The starting design is a 76-residue minibinder that lays a sheet of strands across the helices and loops of its target, a Betaproteobacteria sequence annotated as an MFS transporter and possibly just one domain of it. Every structure and binding outcome here is computed rather than measured.

Target: MSQRTDFAFLHTLRVRWAEVDLQKVVFNGHYLTYFDVAFTEYWRGTGLPGPLEQHAAGQELYARKATIEYHAPARFDDLIEVGVRCVRIGSSSMRFALAIFREAELLITGELVYVFAESATSTPQPVPAAWRQRLASIEKQPIEGLG

Starting design: MKLRLARRFPVKLFNGIELDVIDLVNPSRGYWLHVNIYPQDGKVKVYVIDMEFEADEYEFDTYEEAEAFVKEIANQ

Co-folded model of the target and the binder:
């Protein structure tokens, strides 16, 4: 399974009161939001054009699939780290593995699949060569599909 | 076409390289250039990405020269 050391990128956030139930554990739906927040910071950390620039050029990364597995809960006021890494780049798709840690404990694992596409038509477009090259240069682990 | 500076901010890449991200925009034309400036191998690199997501790389001896180049392309 995912190890903390697999991730070159981890985003830290604090679990807020609004995100927990009466037992002070996070309601499961919020983990997808944590993934989205972390993915946004991951992408910023690549130095590549962000979602507003993509949109202005008539393109977007649209979510094709999200998978979440719950191993242990995060609790109110925990500092959690959300790791994001690119594991595969296909012709138009990009797959990311995600994991949430509290210190050394793995809490949540998951996967996000995005498709690079024209916004107006949802037509898949080739993932830019510059994106493939940048991600390959900064990830700790090999990315499948680069060849 | 003239582009104005919309944003400039530092990014530390996951491999430790620090770069400046510079967003140049012409809002009335819906046009942008996305620029990275970073030191590498004793030079200063400028990486320019356009709206087709095509990238060009330029190289300068100093950061000052790289910044002058970015100002020059913004005034095209």
């Amino acid at each position: 399974m995912s190890q903390r050391t697999d991730f070159a990128f981890l985003h830290t956030l604090r679990v807020r009161w609004a995100e927990v139930d009466l037992q002070k554990v996070v309601f499961n739906g919020h983990y997808l939001t944590y993934f989205d927040v972390a993915f946004t910071e991951y992408w910023r950390g690549t130095g590549l054009p962000g979602p507003l620039e993509q949109h202005a050029a008539g393109q977007e990364l649209y979510a094709r699939k999200a998978t979440i597995e719950y191993h242990a809960p995060a609790r109110f006021d925990d500092l959690i780290e959300v790791g994001v890494r690119c594991v595969r780049i296909g012709s138009s798709s990009m797959r990311f593995a995600l994991a949430i840690f509290r210190e050394a404990e793995l809490l949540i694992t998951g996967e996000l699949v995005y498709v690079f596409a024209e916004s107006a038509t949802s037509t898949p477009q080739p993932v830019p060569a510059a994106w493939r090259q940048r991600l390959a240069s900064i990830e700790k682990q090999p990315i499948e599909g680069l060849g | 076409m003239k582009l104005r500076l919309a944003r400039r901010f530092p990014v530390k890449l996951f491999n430790g390289i620090e770069l400046d991200v510079i967003d140049l925009v012409n809002p009335s034309r819906g046009y942008w250039l996305h620029v990275n400036i970073y030191p590498q191998d004793g030079k200063v690199k400028v990486y320019v990405i356009d709206m087709e997501f095509e990238a060009d790389e330029y190289e300068f001896d100093t950061y000052e020269e790289a910044e002058a180049f970015v100002k020059e392309i913004a005034n095209q």

The binder rests on two largely nonpolar patches. At one, its Leu13 and Phe14 gather around target Ile138. At the other, its Phe53 nestles against target Phe116, Pro128 and Trp131. Between them, binder Trp32, His34 and Asn36 line the third strand and supply hydrogen bonds, the latter two to the backbone of target Gly47.

Each step mutates the working design, meaning the best binder so far.

## Step 1: Phe14, Met51 and Phe53

On a budget that covers only better binders, does Phe14Tyr/Met51Ile/Phe53Tyr qualify?

Prediction: It doesn't; binding drops sharply.

Both phenylalanines sit in nonpolar patches, and Met51 touches target Ala57. The variant cannot be placed reliably on the target. Burying new hydroxyl groups may be costly, though the three effects cannot be separated.

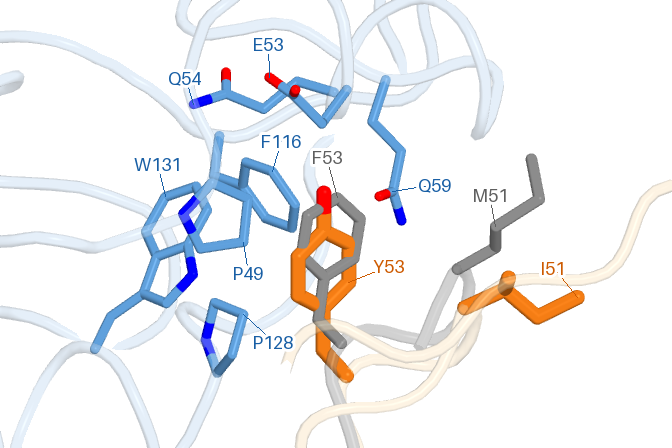
Phe53Tyr and Met51Ile near target Gln59, Phe116 and Trp131, with old side chains gray, new ones orange and target residues blue. In every panel, a dashed line is a polar contact in that particular model; the description keeps to bonds found in a majority of the models.

## Step 2: Pro39, Tyr47 and Ile49

Is Pro39Glu/Tyr47Trp/Ile49Met likely to strengthen binding?

Prediction: Yes, likely.

On the fourth strand, Tyr47 only grazes the target, whereas Trp47 rests against target Leu48. Met49 keeps isoleucine's contact with target Pro49 and also reaches Trp131, although binder Phe53 leaves Pro49. Position 39 has no lasting contact either way, so fuller nonpolar packing is the plausible explanation. All three mutations carry forward.

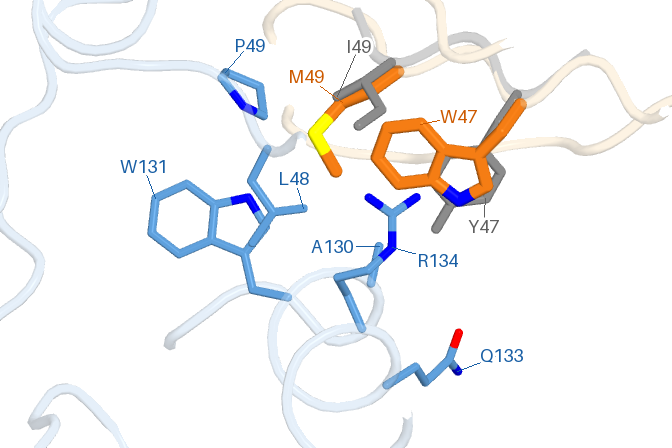
Ile49Met and Tyr47Trp beside target Leu48, Pro49 and Trp131.

## Step 3: Phe14 and Asn36

For binding, is Phe14Gln/Asn36Phe an upgrade or a downgrade?

Prediction: A severe downgrade.

Phe14 reaches from a loop to target Ala8, Phe9, Tyr42, Gly45 and Ile138, while Asn36 hydrogen-bonds to target Gly47 and Arg134. No convincing complex emerges after the swap. Probably glutamine is too polar for the first site, or phenylalanine cannot replace the bonds at the second, or both.

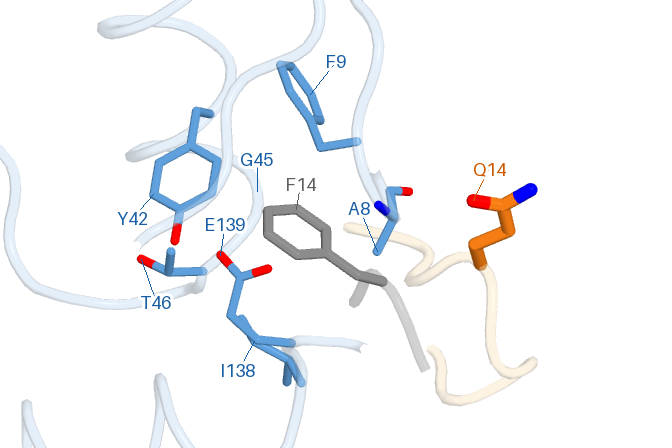
Phe14Gln overlaid on the earlier pose, near target Phe9, Tyr42 and Ile138.

## Step 4: Val11 and His34

Does Val11His/His34Leu sacrifice binding strength?

Prediction: Yes, a great deal.

Val11 covers target Gly45. His34 lies against target Leu48 and Pro49 and hydrogen-bonds to Gly47 and Glu53. Leucine's side chain can make neither bond, which may help explain why the variant has no dependable placement.

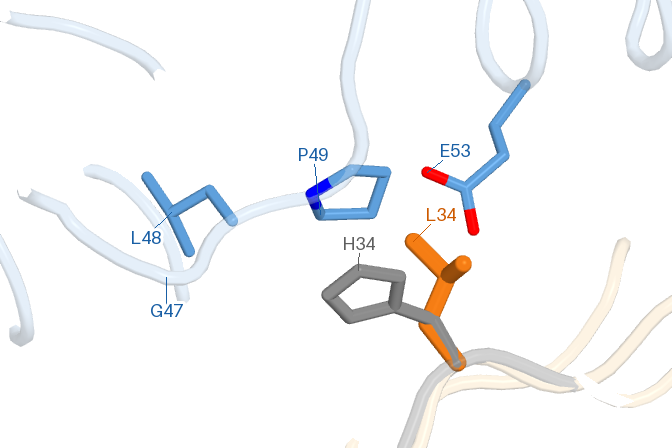
His34Leu overlaid on the earlier pose, near target Gly47, Pro49 and Glu53.

## Step 5: Val11 and Asp23

Does Val11Ile/Asp23Gln do anything to binding at all?

Prediction: Yes, it strengthens it.

Asp23, on the second strand, holds a negative charge near target Glu53. Neutral Gln23 instead touches that glutamate and hydrogen-bonds to it, while Ile11 covers target Gly45 as valine does. Trading repulsion for a bond looks helpful, though it is not tested alone. Both mutations join the working design.

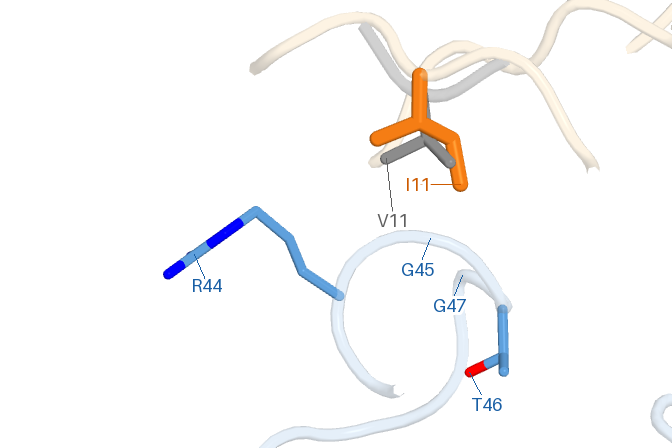
Val11Ile beside target Arg44 and Gly45.

## Step 6: Gln23 and Asn36

If only improvements make the cut, does Gln23Ala/Asn36His get through?

Prediction: It doesn't; binding goes down.

Short Ala23 loses the hydrogen bond to target Glu53, while His36 retains the bonds to target Gly47 and Arg134. The binder gains some packing, but its His34 leaves target Leu48. The lost bond is a reasonable suspect, as is the added bulk at position 36.

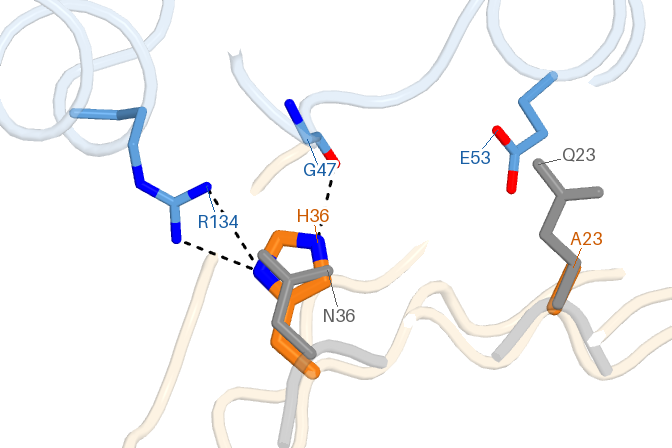
Asn36His and Gln23Ala with target Gly47, Glu53 and Arg134.

## Step 7: Leu13 and Phe53

Should we expect tighter binding from Leu13Ile/Phe53Glu?

Prediction: No, it probably becomes much weaker.

Leu13 contacts target Thr46 and Ile138, and Phe53 fills the patch around target Trp131. The variant finds no trustworthy pose. Glutamate would have to shed water to enter that patch, a likely penalty, and isoleucine's different branching may add to it.

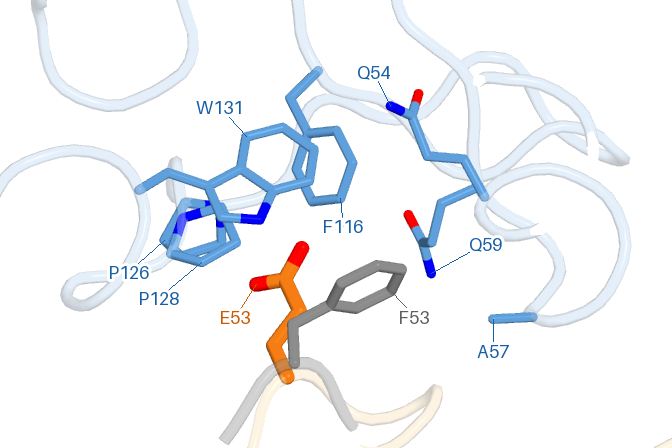
Phe53Glu overlaid on the earlier pose, near target Phe116, Pro128 and Trp131.

## Step 8: Phe9, Phe14 and Leu19

Is Phe9Tyr/Phe14Tyr/Leu19Arg a move up or down for binding?

Prediction: A move down.

Binder Tyr9 turns a glancing contact with target Arg44 into a fuller one. Tyr14 keeps phenylalanine's neighbors and adds a hydrogen bond to the backbone of target Tyr42. However, Arg19 brings positive charge close to target Arg134, which leucine merely brushes. That repulsion, or the cost of burying a hydroxyl, may outweigh the new contacts.

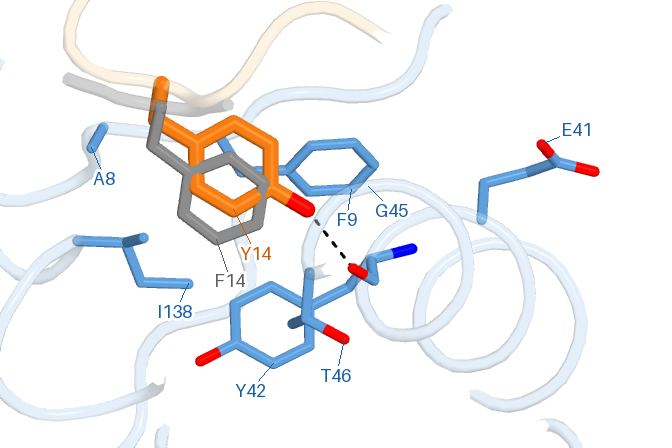
Phe14Tyr among target Phe9, Tyr42 and Ile138.

## Step 9: Leu13, Phe14 and Asn15

Does Leu13Gln/Phe14Ile/Asn15Trp give up binding strength?

Prediction: Yes, the loss is large.

All three original residues touch target Ile138, and Asn15 also bonds to the backbone of target Ser137. The variant's position is uncertain, plausibly because changing polarity and shape together dismantles this cluster.

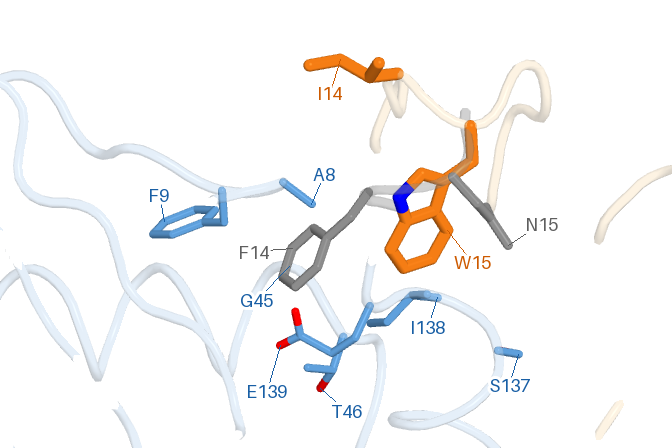
Phe14Ile and Asn15Trp overlaid on the earlier pose, near target Phe9, Ser137 and Ile138.

## Step 10: Leu13 and Gln23

Does Leu13Glu/Gln23Arg make any difference to binding?

Prediction: Yes, it weakens it greatly.

Arginine could in principle replace glutamine's bond to target Glu53 with a salt bridge, but there is no reliable complex to show one. Putting a charge where Leu13 meets target Thr46 and Ile138 may be the larger problem.

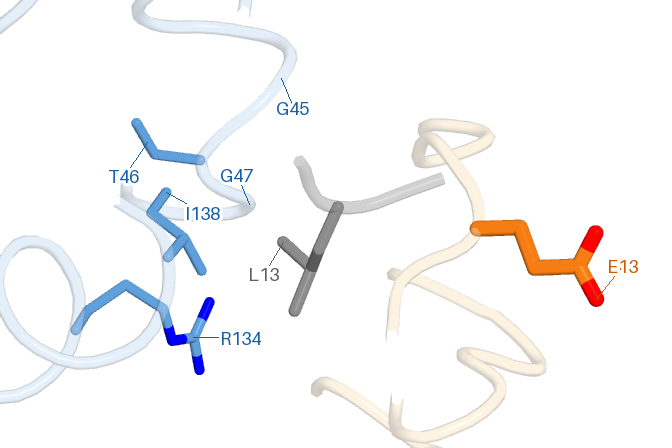
Leu13Glu overlaid on the earlier pose, near target Thr46, Arg134 and Ile138.

## Step 11: His34 and Phe53

With funds only for stronger binders, is His34Val/Phe53Val worth making?

Prediction: It isn't; binding falls steeply.

Valine can neither reproduce the bonds from His34 to target Gly47 and Glu53 nor span the patch that Phe53 covers. No clear binding arrangement remains, suggesting that nonpolar character alone is not enough.

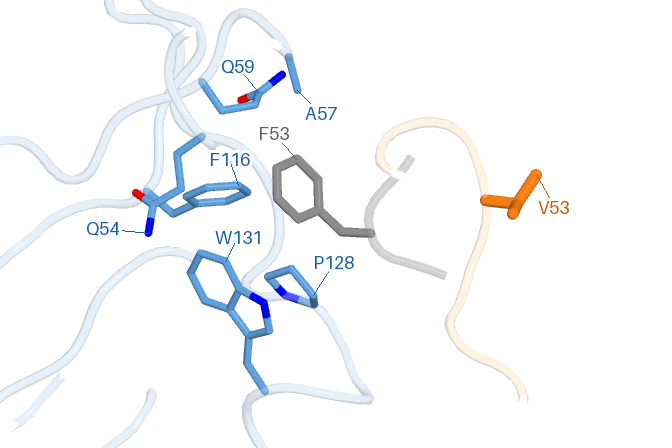
Phe53Val overlaid on the earlier pose, near target Phe116, Pro128 and Trp131.

## Step 12: Ala6 and Phe9

Is Ala6Lys/Phe9Tyr likely to improve binding?

Prediction: Yes, it probably does.

Both sit on the binder's first strand. Before and after, position 6 makes no lasting contact and position 9 only skims target Arg44, so the contacts do not explain the gain. Both mutations enter the working design.

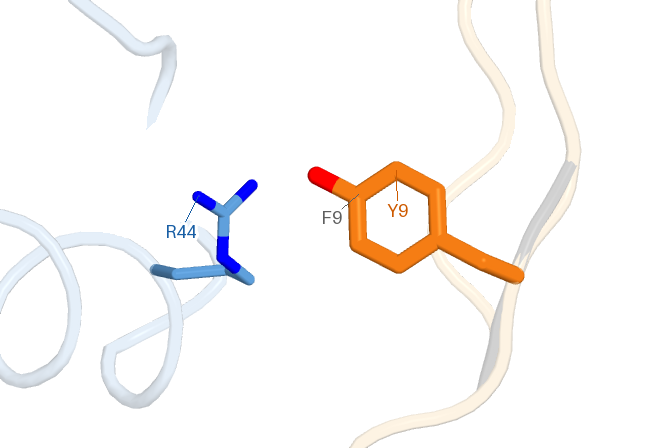
Binder Phe9Tyr beside target Arg44.

## Step 13: Leu13 and Asn36

Does Leu13Met/Asn36Gln upgrade or downgrade binding?

Prediction: It downgrades it.

Met13 keeps leucine's partners and adds target Arg134, and Gln36 preserves asparagine's hydrogen bonds. Despite extra packing elsewhere, binder Asn15 loses its bond to target Ser137, and binder His34 leaves target Leu48. The longer side chains may nudge their neighbors out of place.

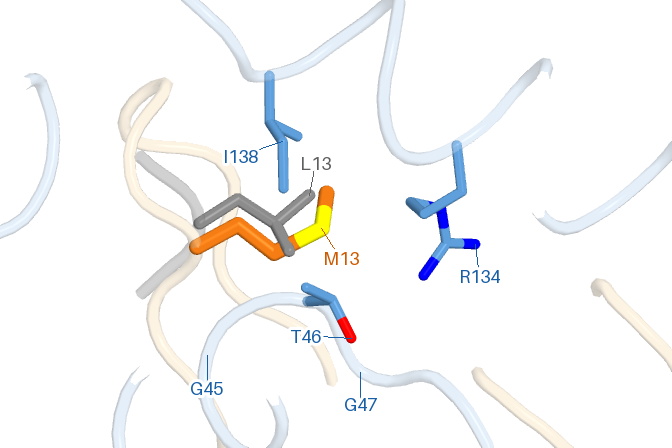
Leu13Met near target Thr46, Arg134 and Ile138.

## Step 14: Trp32 and Asn36

Does Trp32Ile/Asn36Ser come at a cost to binding?

Prediction: Yes, a heavy one.

Ile32 still touches target Glu53 but lacks tryptophan's bond to its backbone and the contact with target Pro49. Ser36 no longer holds target Gly47 or Arg134. Among other shifts, binder Asn15 slips off target Ile138. The smaller side chains seem unable to sustain the central hydrogen bonds.

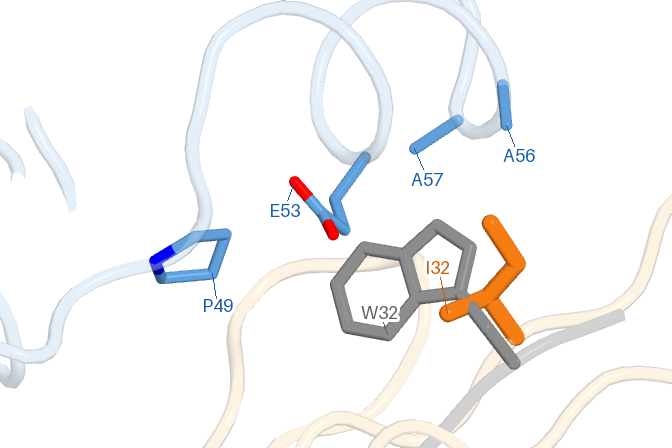
Trp32Ile beside target Pro49 and Glu53.

## Step 15: Ile11, Asn15 and Asn36

Does Ile11Arg/Asn15Tyr/Asn36Glu affect binding at all?

Prediction: Yes, it makes it far weaker.

The original residues meet target Gly45, Ser137 and Gly47, respectively, and the variant has no credible pose. Glutamate cannot donate a hydrogen bond as asparagine can, and Arg11 might be repelled by target Arg44, but no single cause is established.

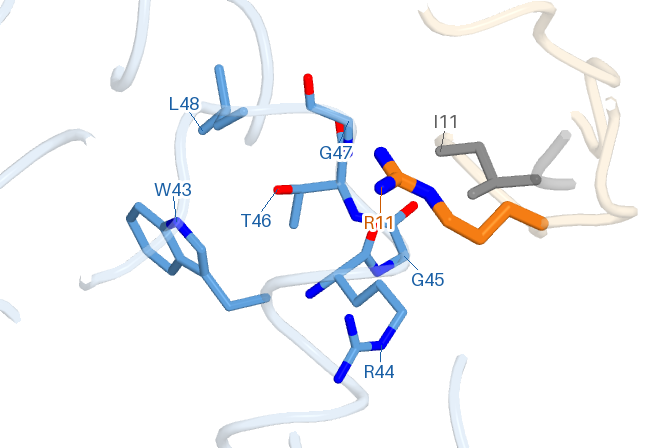
Ile11Arg overlaid on the earlier pose, near target Arg44 and Gly45.

## Step 16: Phe14, Trp47 and Phe53

If better binding is the requirement, does Phe14Tyr/Trp47Gln/Phe53Leu qualify?

Prediction: It doesn't; binding declines sharply.

These mutations alter both phenylalanine anchors and remove the ring resting on target Leu48. The resulting complex is too uncertain to read, though lost aromatic surface at binder positions 47 and 53 is a plausible cause.

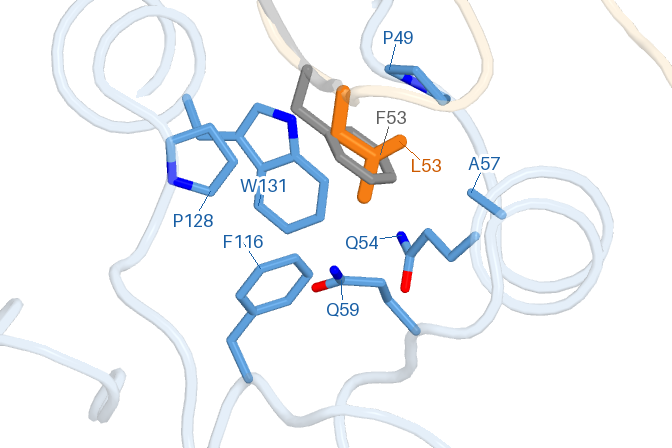
Phe53Leu near target Phe116, Pro128 and Trp131.

## Step 17: Val21 and Phe53

Is stronger binding likely with Val21Ala/Phe53Tyr?

Prediction: No, it is probably much weaker.

Ala21 loses valine's faint contact with target Gly47. Tyr53 hydrogen-bonds to target Gln59 and picks up Pro49, but leaves Gln54 and Ala57. The hydroxyl may displace the ring, while alanine may destabilize the binder's second strand.

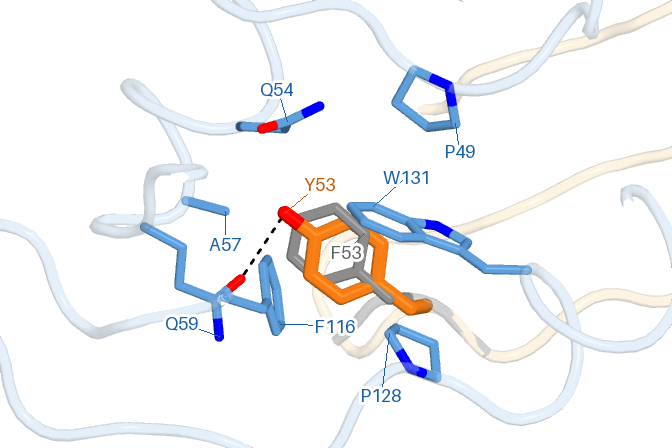
Phe53Tyr among target Gln54, Ala57, Gln59 and Trp131.

## The final design and what the target favors

The best design is the one from step 12. It carries Ala6Lys/Phe9Tyr/Val11Ile/Asp23Gln/Pro39Glu/Tyr47Trp/Ile49Met and is predicted to bind far better than the start, with a confidently modelled interface.

Final design: MKLRLKRRYPIKLFNGIELDVIQLVNPSRGYWLHVNIYEQDGKVKVWVMDMEFEADEYEFDTYEEAEAFVKEIANQ

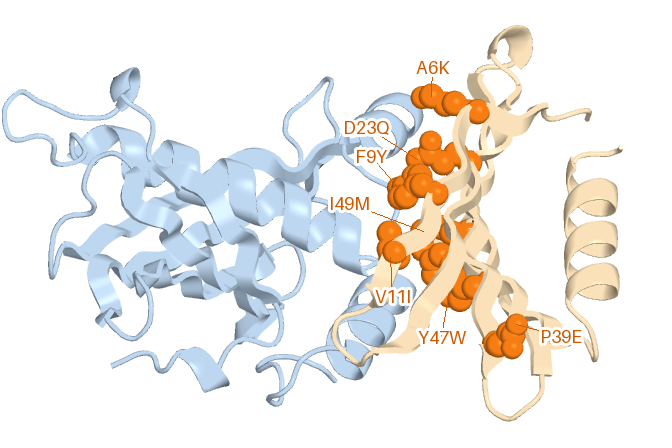
The final complex, with the target pale blue, the binder pale orange and the changed side chains as orange spheres.

The predictions favor phenylalanine at binder positions 14 and 53, one for each nonpolar patch, with Leu13 and Asn15 around target Ile138. Between the patches, they favor binder Trp32, His34 and Asn36, whose hydrogen-bonding groups reach the target's backbone. Every variant that changes one of these fares worse, although always with more than one mutation in play.

The predicted gains come around that core: larger nonpolar side chains at binder positions 11, 47 and 49, and a neutral hydrogen-bonding partner at 23, facing target Glu53. Binder Lys6, Tyr9 and Glu39 accompany gains without a clear interface role.

The predictions argue against putting charged or polar groups in the nonpolar patches, placing like charges beside target Glu53 or Arg134, and resizing the central hydrogen-bonding residues. Even tyrosine in place of either phenylalanine anchor looks best avoided, despite the extra hydrogen bond it can make.